Student: What surface does this nanobody cover on its target, a DUF2158 domain-containing protein from Methylobacteriaceae?

Target: MKSPGYTVEEVAAGQFVVRVGSEVAGYISEDGEHPGIWVNEDPNGRLMGRSATREQGAEFLAAWFGAKDET

Starting nanobody: EVQLVESGGGVVQPGGSLRLSCAASGFTETNYNSYWYRQAAGIERELIAAIFSDGNTNYVDSVKGRFTISRDNSENTMYLQMNSLRAEDTGLYYCARNKSASTTVGGLGDLIWGQGTLVTVSS

Computed backbone of the complex, before any changes:
């Protein structure tokens, strides 16, 4: 089984959705108290982590989401 | 050809520390992302930490402040320092890394996985 790619789409100003295939892997937004830091949330809005770039956040969420599919 | 081998797992008491290693062979690329995952019995495998090619790190909330991922590029080895271990940290720990040389979007093709190293936290 090969891992699917992911997409990142801005759905509101500063708010991004990460999708793996058609499924939402999570959300990314810039931390309002720490500009330049990106908050990564799972599909239920729970904090997953904080990343130094939006792209790193998307990669983190996609990797996390892909691991869940392997169980 | 390319391999990842985890080591450093063992039995430890709650509050203790362990340092896991992930030795890579067959790779010549230094521009890659690396990850630690863990899997407890009856639970799906979960990502716990990442170190990106530029050295930035990210952690899931459950390990933040207790675990530290690091990398020694001269030895082609990644580490996970685990402190303040808890019973719920028990599980099989896997390292993984991208075949891709880039951190750009769409680069999650094939992950390469190690075989895992067992960590047991029990009193």
């Amino acid at each position: 089984m090969k891992s699917p790619g992911y997409t990142v789409e801005e759905v509101a100003a500063g708010q991004f959705v990460v999708r793996v295939g058609s499924e939402v892997a999570g959300y990314i937004s810039e931390d309002g108290e720490h500009p330049g830091i990106w908050v990564n949330e799972d599909p239920n809005g729970r904090l997953m982590g904080r990343s130094a770039t939006r792209e790193q956040g998307a990669e983190f969420l996609a990797a996390w989401f892909g691991a869940k599919d392997e169980t | 050809e390319v391999q990842l081998v985890e080591s450093g797992g063992g039995v430890v008491q709650p509050g203790g520390s362990l340092r896991l290693s992930c030795a890579a062979s067959g790779f010549t690329e230094t521009n890659y992302n690396s990850y630690w995952y863990r899997q407890a019995a009856g639970i799906e495998r979960e990502l716990i930490a990442a170190i990106f090619s530029d050295g930035n790190t990210n952690y899931v909330d459950s390990v933040k402040g207790r675990f530290t991922i690091s990398r020694d590029n001269s030895e082609n080895t990644m580490y996970l320092q685990m402190n303040s271990l808890r019973a719920e940290d028990t599980g099989l720990y896997y390292c993984a890394r991208n075949k891709s040389a880039s951190t750009t979007v769409g680069g999650l093709g094939d992950l390469i996985w190690g075989q895992g190293t067992l960590v047991t936290v029990s009193s």

Tutor: Mainly a helix running from target Q56 to K68, with a hydrophobic face at F60, A63 and W64, plus a neighbouring strand and loops. Numbering is sequential along each chain, not an antibody scheme. All structures and binding changes here are computed rather than measured.

Student: What does N to A at position 58, in the binder's CDR2, do?

Tutor: Predicted binding is reduced. N58 hydrogen-bonds to target N40 and the R50 backbone, and rests against G49 and F60. Alanine cannot make those side-chain bonds and probably fills too little space. The model finds no reliable placement, so the start stays.

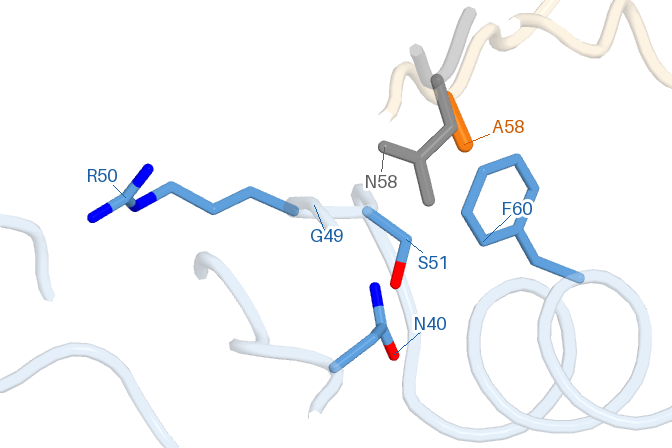
N to A at position 58, with the old side chain gray, the new orange, and target N40, G49, R50 and F60 blue. In every panel, a dashed line is a polar contact in that particular model; the text follows the consensus of the predictions, so the two can differ.

Student: And N to M at position 58?

Tutor: Predicted affinity rises. Methionine also gives up the hydrogen bonds, but lies against target S51 and F60, suggesting that enough hydrophobic bulk can outweigh them. Elsewhere, binder L108 gains target G66, while binder V105 loses target Y6. This becomes the best design so far.

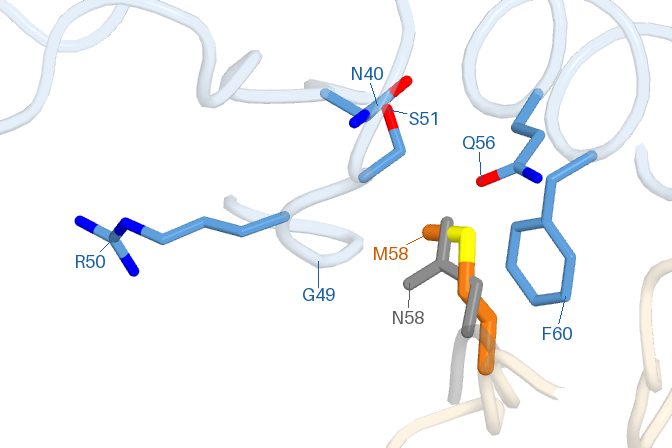
N to M at position 58, beside target S51 and F60.

Student: What about adding T to S at position 104 and G to V at position 106, in CDR3?

Tutor: Predicted binding is improved, and both carry forward. The old residues only graze the target. Now S104 meets target P4 and Y6, and V106 covers G5, Y6 and V20. Valine plausibly fills space that glycine leaves empty, but contacts also change elsewhere, and neither edit can be credited alone.

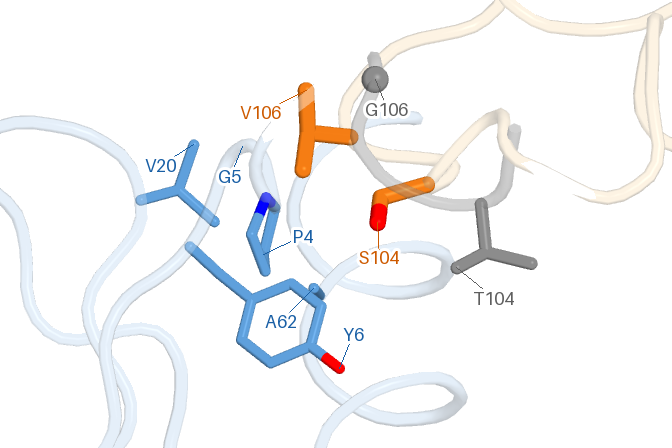
T to S at position 104 and G to V at position 106, with target P4, G5, Y6 and V20.

Student: How does D to F at position 54, in CDR2, fare?

Tutor: Predicted affinity falls sharply. D54 hydrogen-bonds to target Q56, which a phenyl ring cannot do. That loss may be why the variant has no dependable pose.

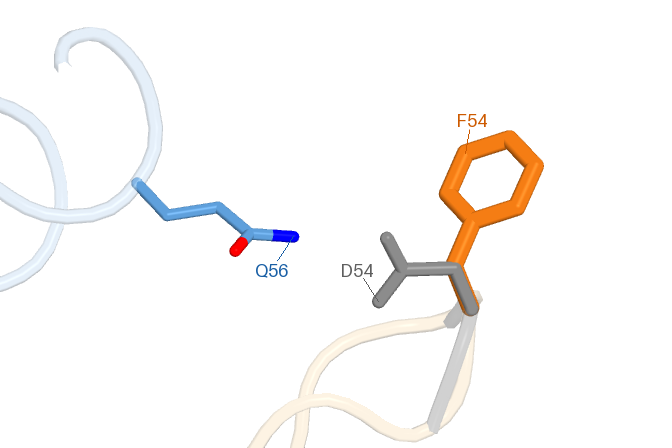
D to F at position 54, overlaid on the earlier pose near target Q56.

Student: F to Y at position 52, with S to F at position 102?

Tutor: The pair is predicted to impair binding severely. In CDR2, F52 leans on target Q56, while S102 in CDR3 just brushes target K2. Both edits add bulk, but without a trustworthy pose or separate variants, the blame cannot be divided.

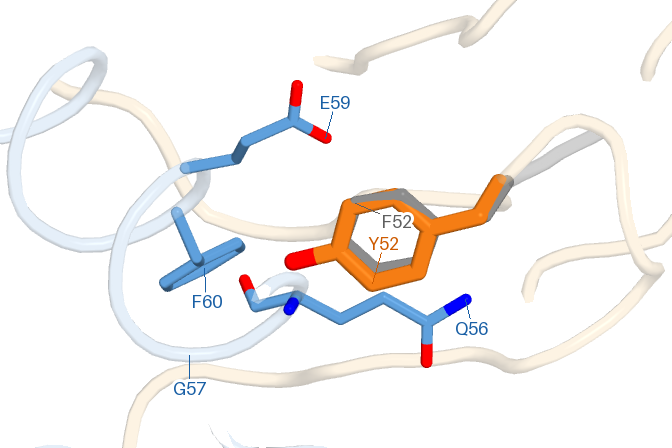
F to Y at position 52, overlaid on the earlier pose near target Q56, E59 and F60.

Student: And S to A at position 102 alone?

Tutor: Predicted binding is essentially unchanged. Serine's faint touch on target K2 gives way to no lasting contact, so its hydroxyl seems to contribute little. S102 stays.

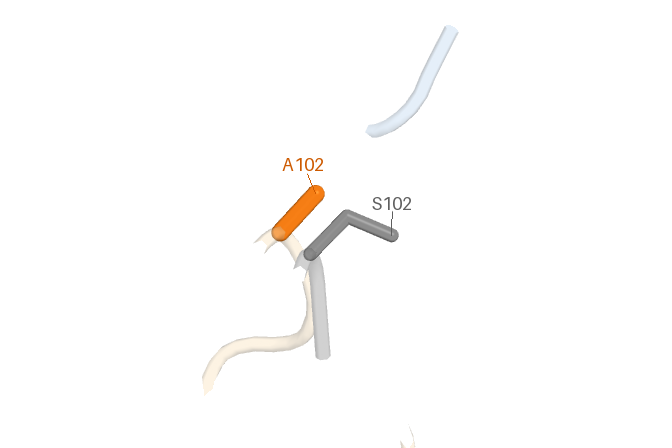
S to A at position 102, with no target residue close enough to draw.

Student: What happens with F to R at position 52?

Tutor: This variant is far less likely to bind, by the model, which cannot place it with confidence. A flexible, charged chain is probably a poor substitute for a flat ring against target Q56.

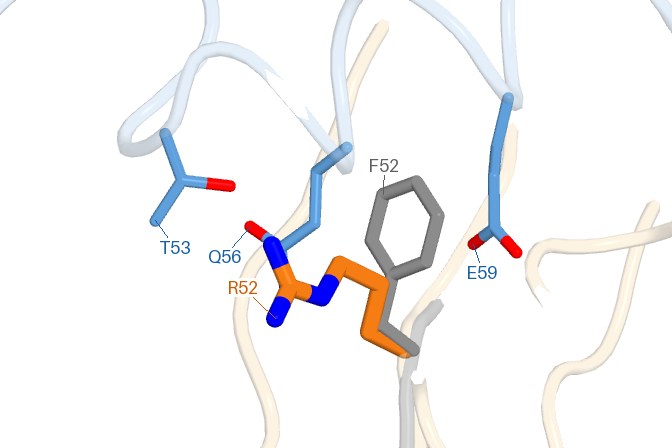
F to R at position 52, overlaid on the earlier pose near target T53, Q56 and E59.

Student: M to I at position 58?

Tutor: This edit is predicted to improve binding. In the best design so far, methionine touches target S51, G57 and F60; isoleucine meets G49, S51, Q56 and F60. Its branched, less flexible shape may fit better between strand and helix, although binder D61 loses a backbone hydrogen bond to target M48. I58 carries forward.

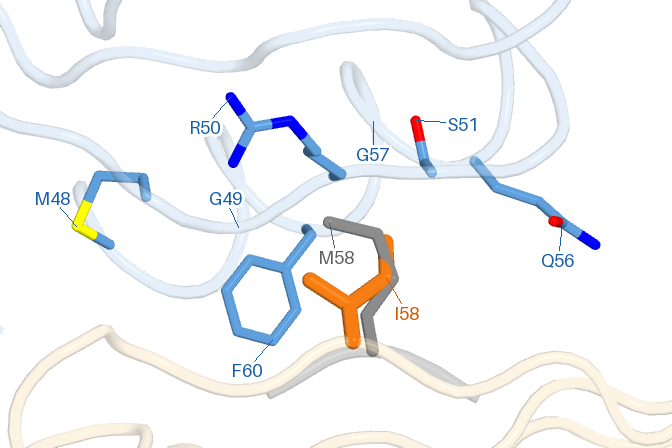
M to I at position 58, among target G49, S51, Q56 and F60.

Student: How about A to S at position 50 with F to Y at position 52?

Tutor: Predicted binding is greatly reduced. Serine keeps alanine's contact with target F60, and tyrosine stays against Q56 while adding hydrogen bonds to its backbone and to target E59. But the pose shifts: binder E44 loses its salt bridge to target K68, and binder I58 leaves target G49. The new bonds apparently do not repay the disruption.

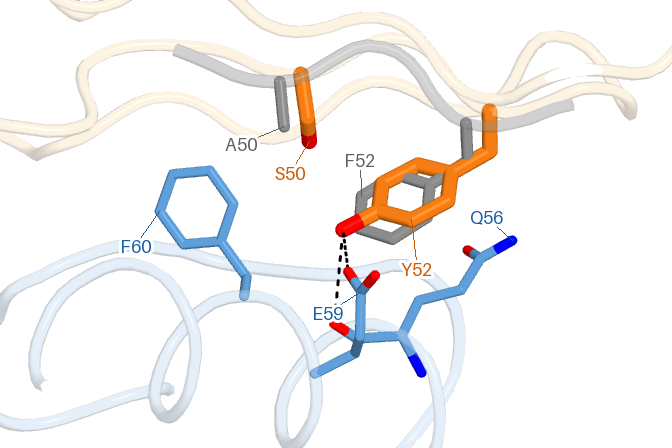
A to S at position 50 and F to Y at position 52, with target Q56, E59 and F60.

Student: V to W at position 105, in CDR3?

Tutor: Predicted affinity falls. V105 now sits against target A63, and their backbones share a hydrogen bond. Tryptophan contacts target Y6 instead. Binder Y37 gains a bond to the A63 backbone, but the salt bridge to target K68 goes. The large ring may not fit where valine does.

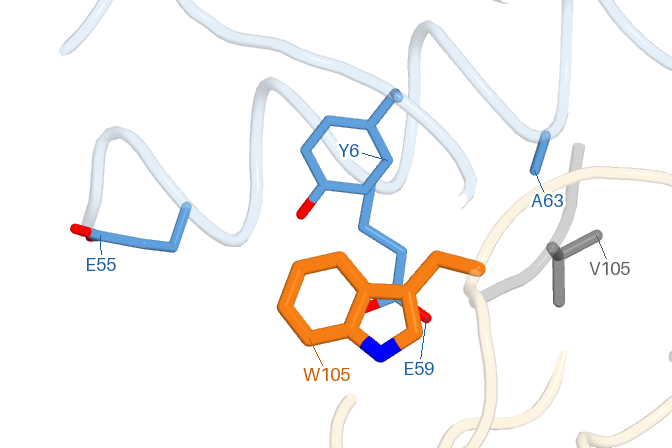
V to W at position 105, with target Y6 and A63.

Student: What of V to P at position 106 with G to A at position 107?

Tutor: Together they are predicted to impair binding greatly. Proline keeps only target Y6 of valine's partners, and position 107 trades glancing contact with target G66 and E70 for a brush with Y6. The binder shifts, its V105 losing target A63 and its L108 losing target A67. Both edits restrict the backbone, which may distort the loop.

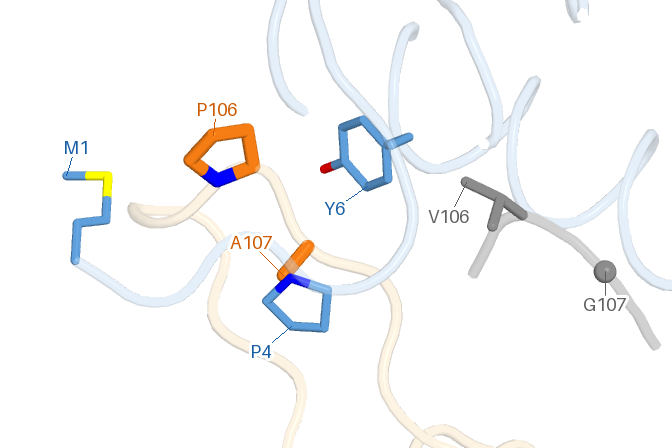
V to P at position 106 and G to A at position 107, near target M1, P4 and Y6.

Student: And F to R at position 52, now with I58 present?

Tutor: Again, predicted affinity falls steeply. The ring against target Q56 is gone and no convincing pose emerges, so I58 does not rescue arginine.

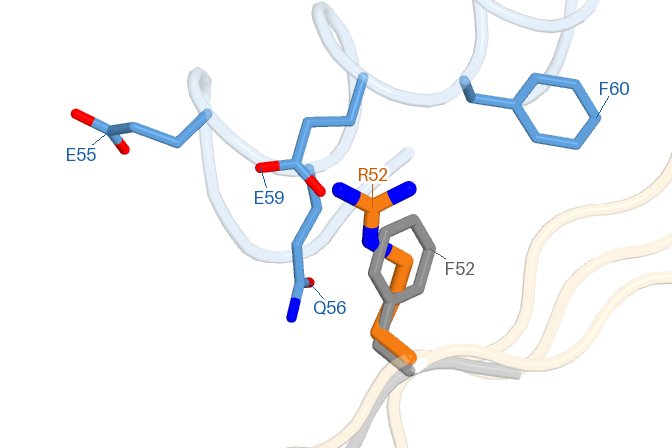
F to R at position 52, overlaid on the earlier pose near target E55, Q56, E59 and F60.

Student: F to I at position 52?

Tutor: Binding is much less likely, by the model, and the placement is uncertain. Hydrophobicity alone seems insufficient against target Q56; phenylalanine's shape probably matters.

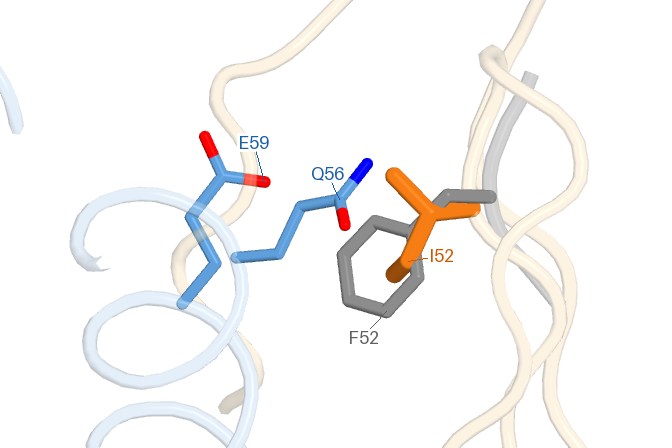
F to I at position 52, overlaid on the earlier pose near target Q56 and E59.

Student: What does N to L at position 56, in CDR2, do?

Tutor: Predicted binding is strongly reduced. Binder N56 hydrogen-bonds to target Q56. Leucine is similar in size but lacks the amide, which may explain why the model settles on no pose.

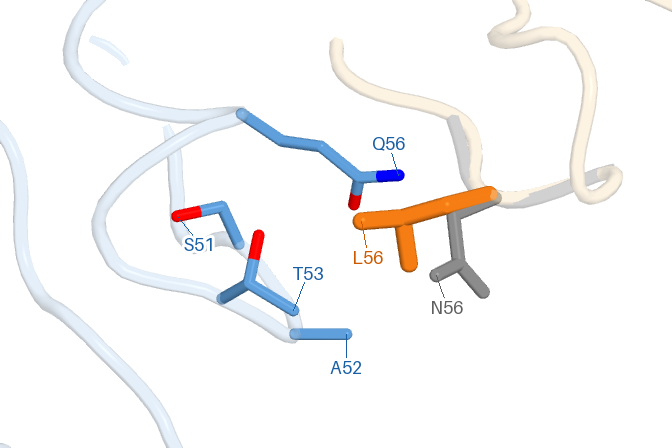
N to L at position 56, overlaid on the earlier pose near target A52 and Q56.

Student: A to W at position 50, with V to L at position 106?

Tutor: Predicted affinity falls a long way. Binder A50 touches target F60, and V106 lies on target G5, Y6 and V20. Either larger replacement could crowd its site, but no reliable structure shows which.

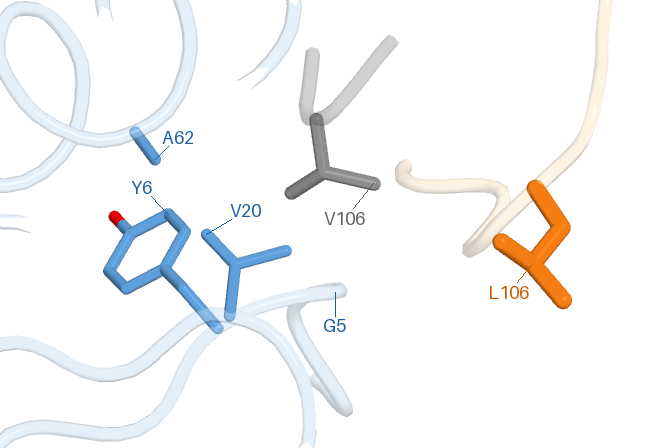
V to L at position 106, overlaid on the earlier pose near target G5, Y6 and V20.

Student: I to D at position 58, with L to R at position 108?

Tutor: By the model, this variant is far less likely to bind, and its position is unresolved. I58 adjoins target F60, while L108 in CDR3 rests on target A67 and E70, its backbone bonding to E70. Burying charge at either site is plausibly costly, though the edits are not separated.

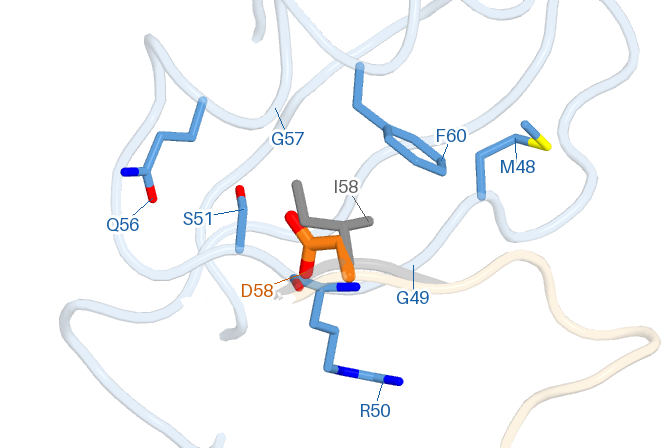
I to D at position 58, overlaid on the earlier pose near target G49, S51, Q56 and F60.

Student: Which design is best overall?

Tutor: The one carrying I58, S104 and V106. Its predicted binding is greatly improved over the start, with moderate confidence in the modelled interface.

Final nanobody: EVQLVESGGGVVQPGGSLRLSCAASGFTETNYNSYWYRQAAGIERELIAAIFSDGNTIYVDSVKGRFTISRDNSENTMYLQMNSLRAEDTGLYYCARNKSASTSVVGLGDLIWGQGTLVTVSS

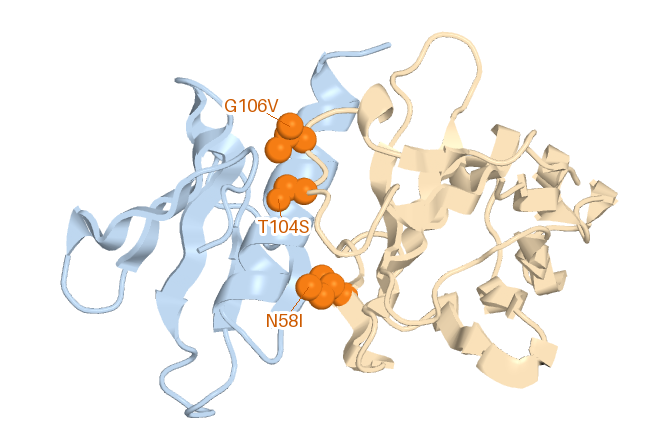
The final complex, with the target pale blue, the binder pale orange, and side chains that differ from the start as orange spheres.

Student: So what does this target want from a binder?

Tutor: The predictions favor hydrophobic cover for target F60, from binder L47, A50, V60 and a substantial side chain at 58, preferably isoleucine. Around target Q56, they favor phenylalanine at binder position 52 and hydrogen-bonding partners at 54 and 56. In CDR3, they favor S104 and V106 together against the target's Y6 loop, with V105 and L108 along the helix. Binder N33 and E44 add polar links to target E59 and K68.

They disfavor replacing F52, making 54 or 56 nonpolar, alanine at 58 and tryptophan at 105. Paired edits also caution, less specifically, against bulk at 50, stiffening 106 and 107, and charge at 58 or 108.